Tuning a nanobody against acyl-coenzyme A thioesterase 13

The target is acyl-coenzyme A thioesterase 13 from Cucujiformia: MSFGRTASQLNNYVKATKAFEKVLEKVTIISLEDGNCTAEMKVSKEHTNPLGGLHGGFSATLVDSISSFALVSHKNGAIPSVSVDIHITYLKGAKLDDEITIDARTIKTGKSLAFLEVLIKNKSTGELLVKGNHTKFFMHNI

The starting nanobody, numbered sequentially along its chain, is: QVQLVESGGGLVQAEGSLRLSCLVSGDISGVFSLGWYRQAPGKQREFVARIVLPVLTFYADSVRGRFTISKDNSKKTLYLQMGSLQPEDTAVYYCRLVFYTEYWGQGTQVTVSS

All structures and binding changes here are computed predictions, and none has been confirmed by measurement.

The first design mutates Phe32 to Trp in the binder's CDR1, and the predicted effect on binding is strongly negative. Phe32 rests against the target loop of Ala78, Ile79 and Pro80, while the mutant cannot be placed with confidence. The larger ring may not fit there. The starting sequence remains the template, our best design so far.

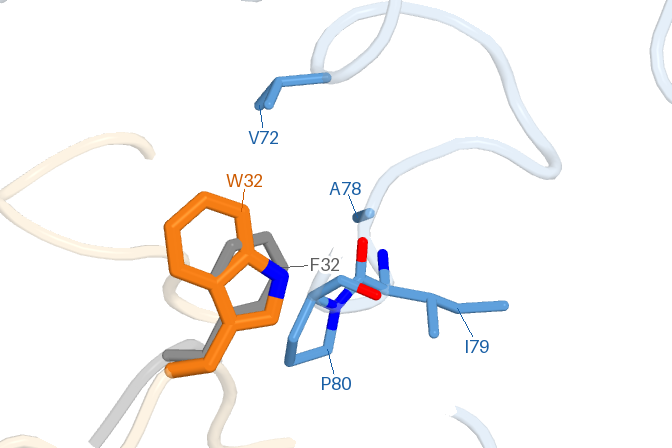
Phe32 to Trp near target Val72, Ala78, Ile79 and Pro80, with the old side chain gray, the new one orange and target residues blue. In every panel, a dashed line is a polar contact in that particular model; the text counts only contacts that most of the models share.

Three CDR3 mutations come next: Phe99 to Lys, Tyr100 to Leu and Glu102 to Ser. This is probably a neutral change, and the template stays. Leu100 packs against target Met139, which the tyrosine only grazed, but binder Val98 loses its contact with target Pro80. Gains and losses may cancel.

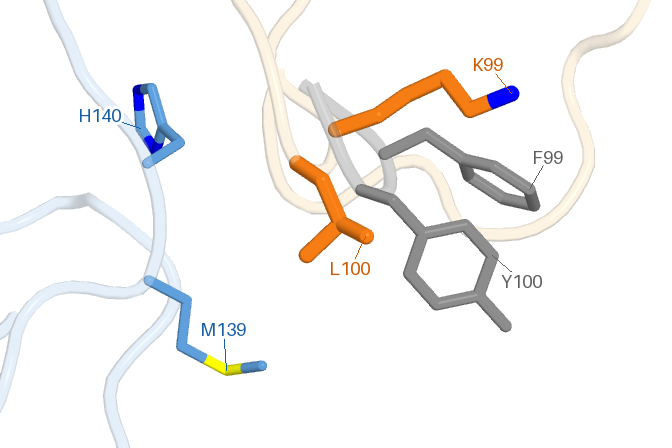
Tyr100 to Leu and Phe99 to Lys near target Met139 and His140.

Swap Phe32 to Ala, along with Arg50 to Tyr and Val52 to Ser in CDR2, and the binder is predicted to end up far weaker. All three original side chains lean on the target, Phe32 on its loop, Arg50 on Ala78 and Val52 on Val72. No reliable pose emerges, perhaps because so much nonpolar contact disappears together.

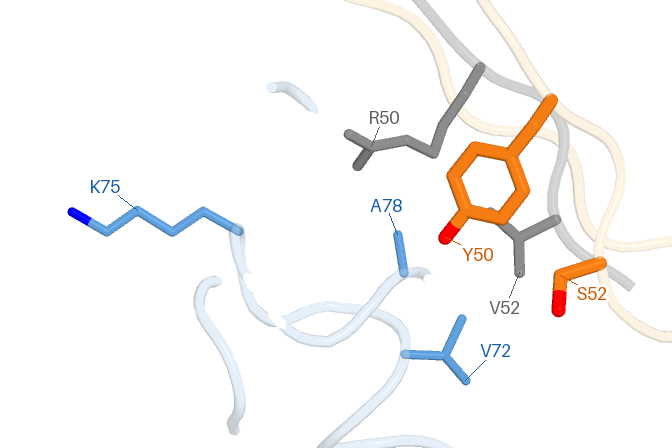
Arg50 to Tyr and Val52 to Ser near target Val72, Lys75 and Ala78.

For Ser33 to Thr in CDR1, the model estimates a boost in binding. Serine only brushes target Ala78, whereas threonine hydrogen bonds to its backbone. Both carry a hydroxyl, but threonine's extra methyl may hold it in a useful orientation. Although binder Val98 slips off target Pro80, this design becomes the template.

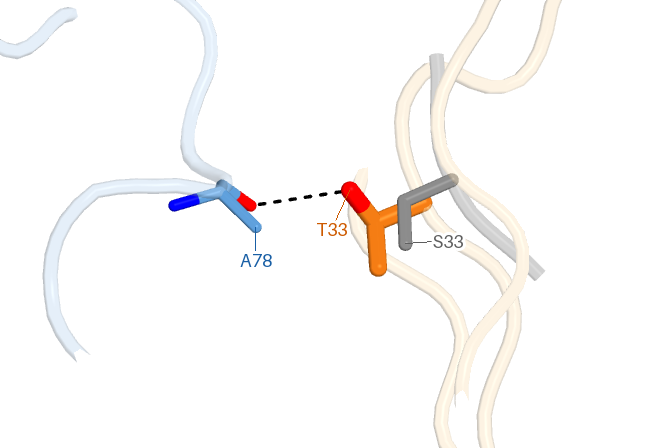
Ser33 to Thr beside target Ala78.

With Phe32 to Trp, Thr57 to Leu and Thr101 to Asn, the predicted grip is far looser than before, and the pose is uncertain. The tryptophan was already damaging alone. In addition, Thr57 in CDR2 hydrogen bonds to target Gln9 through its side chain, which leucine cannot do. Thr101 in CDR3 had little contact to lose.

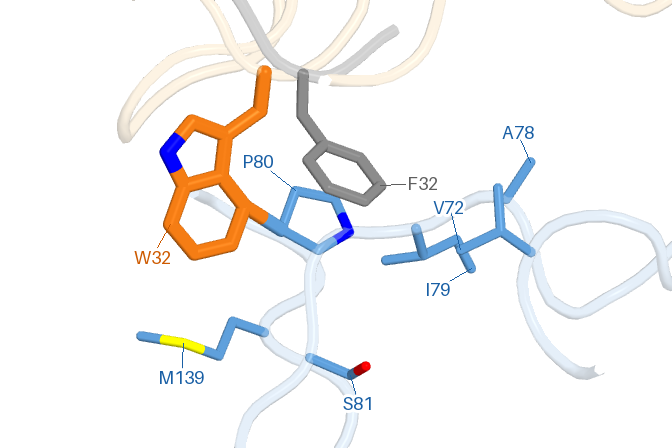
Phe32 to Trp near target Val72, Ala78, Ile79, Pro80 and Met139.

Under Phe58 to Gln, the computed affinity moves sharply downward. This CDR2 ring lies against Thr6 and Ser73, both in target helices, and without it the model finds no convincing placement. Those partners are polar, yet they seem to be better served by a broad, flat ring than by a flexible amide.

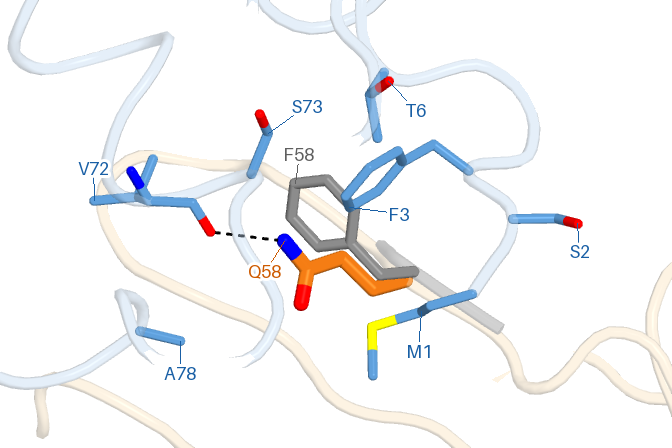
Phe58 to Gln near target Thr6, Val72 and Ser73.

Combining Leu53 to Arg in CDR2 with Phe99 to Lys and Tyr100 to Leu has a positive predicted effect, and all three enter the template. The contacts explain little. Position 53 makes no lasting contact either way, Lys99 skims target Pro80 as phenylalanine did, and Leu100 takes over the packing that tyrosine makes on target Met139 in the Thr33 design. Binder Val52 gains contact with target Ala78, but no single mutation can be credited.

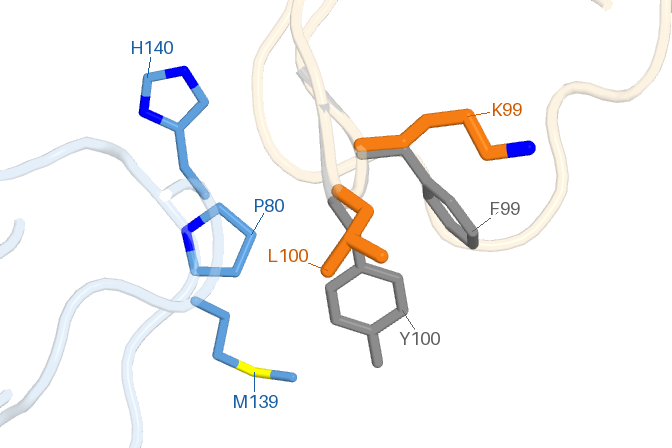
Tyr100 to Leu and Phe99 to Lys near target Pro80, Met139 and His140.

Phe32 to Leu, Pro54 to Tyr and Phe58 to Gln together probably make a much worse binder. The design gives up both aromatic rings and the CDR2 proline that sits against target Tyr13, and it has no dependable pose. Gln58 was harmful alone, so we learn little about the other two.

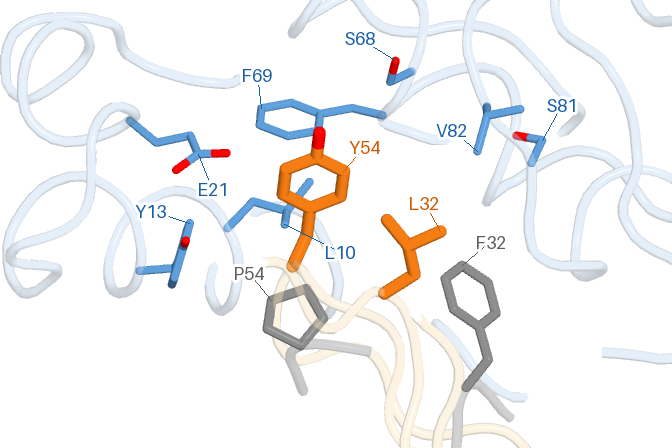
Pro54 to Tyr and Phe32 to Leu near target Leu10, Tyr13, Glu21 and Phe69.

Put in Thr33 to Glu, Val55 to Ala and Tyr59 to Leu, and the modelled binder comes out much weaker. Glu33 loses the hydrogen bond to target Ala78, and Leu59 loses a faint contact with target Arg5. The pose shifts, bringing Ala55 onto target Tyr13 while binder Thr57 gives up its backbone hydrogen bond to target Thr6. The new packing apparently cannot replace those bonds.

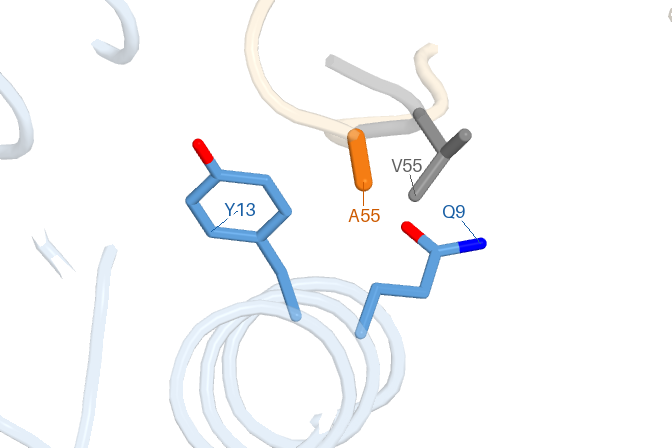
Val55 to Ala near target Gln9 and Tyr13.

For Ile28 to Leu, the model estimates essentially no change in binding. Neither side chain at this CDR1 position stays in touch with the target, so exchanging these similar residues plausibly matters little. The template keeps Ile28.

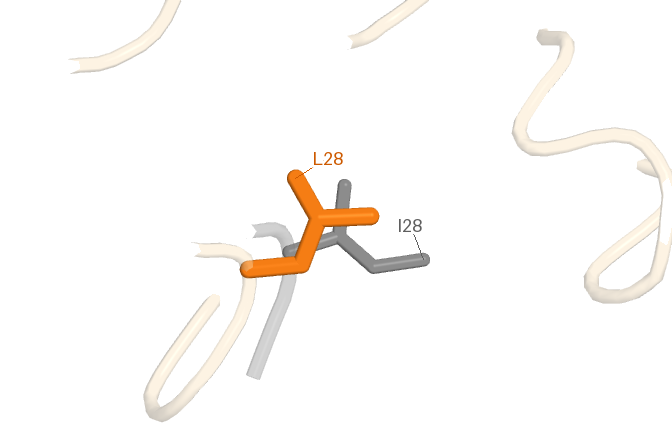
Ile28 to Leu, with no target residue close enough to be drawn.

The Arg96 to Ser design has a predicted grip about as tight as before. This CDR3 position makes no sustained target contact with either residue, which may be why losing a positive charge goes unnoticed. The template is unchanged.

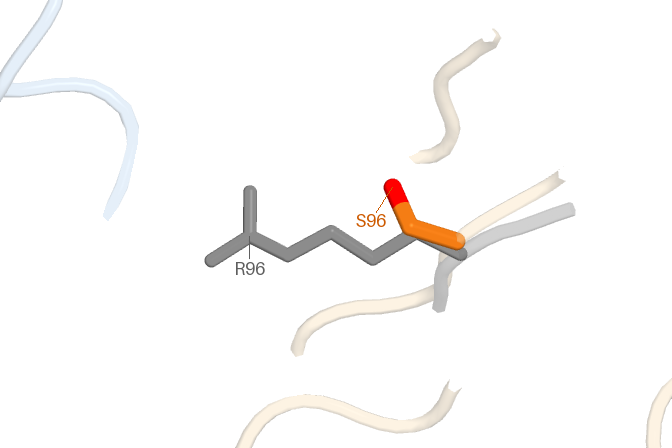
Arg96 to Ser, with no target residue near enough to show.

Under Phe32 to Ile, Val55 to Asn and Phe58 to Tyr, the expected affinity falls steeply, and the binder cannot be confidently positioned. Isoleucine removes the ring that lies on target Val72 and the neighboring loop. Asparagine makes a marginal contact with target Gln9 polar, and tyrosine adds a hydroxyl to the ring against target Thr6 and Ser73. Their individual costs cannot be separated.

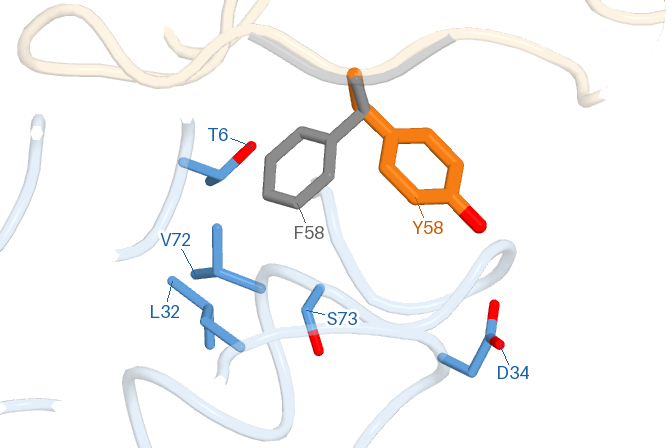
Phe58 to Tyr, laid onto the template's pose, near target Thr6, Leu32, Asp34, Val72 and Ser73.

The predicted effect of Thr101 to Arg is neutral. Threonine only just reaches target His140, and arginine finds no stable partner, so little seems to be at stake. The mutation is not kept.

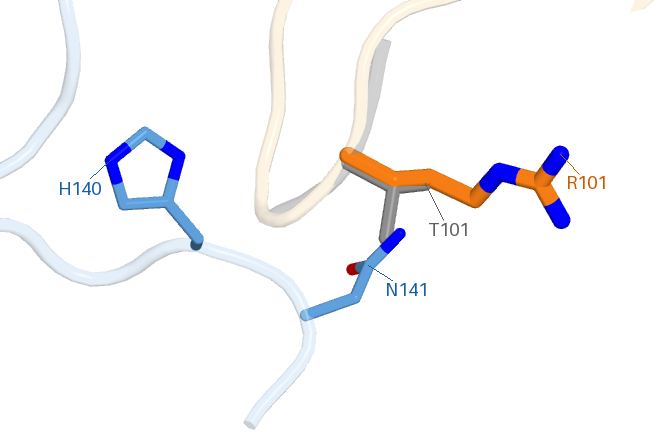
Thr101 to Arg near target His140 and Asn141.

Thr33 to Met, Phe58 to Gln and Tyr59 to Glu probably add up to a far worse binder. Glu59 forms a salt bridge with target Arg5, but Met33 loses the hydrogen bond to target Ala78, and Gln58 merely brushes the surface that phenylalanine covered. An attractive charge pair does not appear to repay those losses.

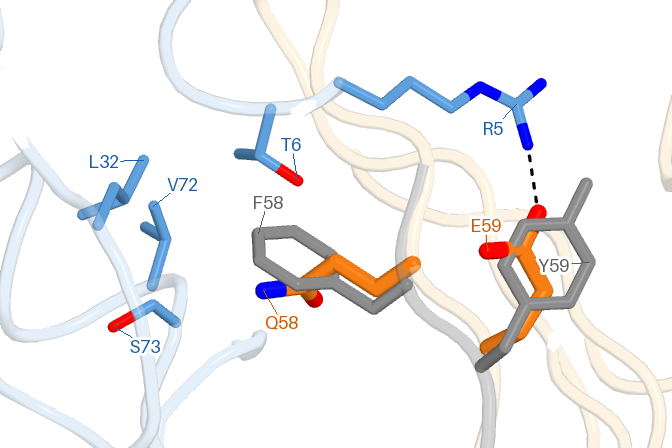
Phe58 to Gln and Tyr59 to Glu near target Arg5, Thr6, Leu32, Val72 and Ser73.

Swap Pro54 to Asp, Arg96 to Ser and Thr101 to Arg, and the binder is predicted to end up stronger, so all three are kept. None of the new side chains holds a steady target contact, and the proline's packing on target Tyr13 is gone. The gains appear elsewhere: binder Arg53 forms a salt bridge with target Glu21, and binder Leu100 makes a backbone-to-backbone hydrogen bond with target Asn141. Ser96 and Arg101 were each neutral alone, so replacing the rigid proline may let CDR2 adjust, but Asp54 was never tried by itself.

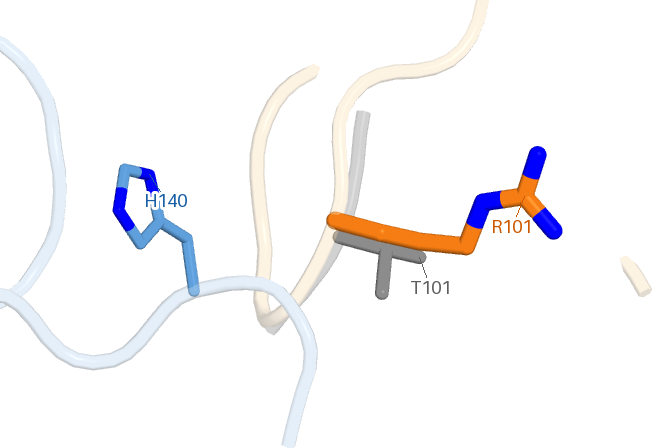
Thr101 to Arg near target His140.

That design is the overall best, with a confidently modelled interface and much better predicted binding than the start. It carries Thr33, Arg53, Asp54, Ser96, Lys99, Leu100 and Arg101: QVQLVESGGGLVQAEGSLRLSCLVSGDISGVFTLGWYRQAPGKQREFVARIVRDVLTFYADSVRGRFTISKDNSKKTLYLQMGSLQPEDTAVYYCSLVKLREYWGQGTQVTVSS

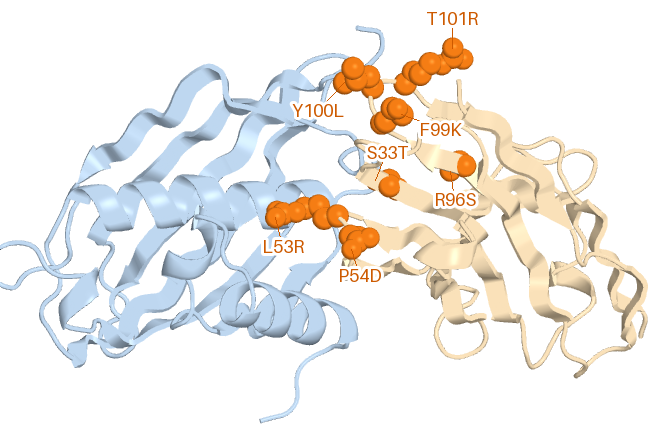
The whole final complex, with the target pale blue, the binder pale orange and side chains that differ from the start as orange spheres.

For this target, the predictions favor phenylalanine at two binder positions. Phe32 covers target Val72, Ala78, Ile79 and Pro80, while Phe58 covers target Thr6, Leu32 and Ser73. Binder position 33 suits a small hydroxyl side chain, preferably threonine, that can bond to the target's Ala78 backbone.

In CDR2, the favored design has nonpolar Val52 on target Val72, Arg50 against target Ala78, nonpolar Leu56 on the target helix at Thr6, Gln9 and Leu10, and Thr57 hydrogen bonding to that helix. A positive charge at binder position 53 can pair with target Glu21, and leucine at 100 packs on target Met139 while its backbone bonds to Asn141.

The predictions argue against tryptophan at binder position 32 and glutamine at 58 most directly. Every other design that replaced either ring, or put a long side chain at 33, also fared badly, though always alongside other mutations. Positions 28, 96 and 101 tolerated the single changes tried, so they look like safer places to vary.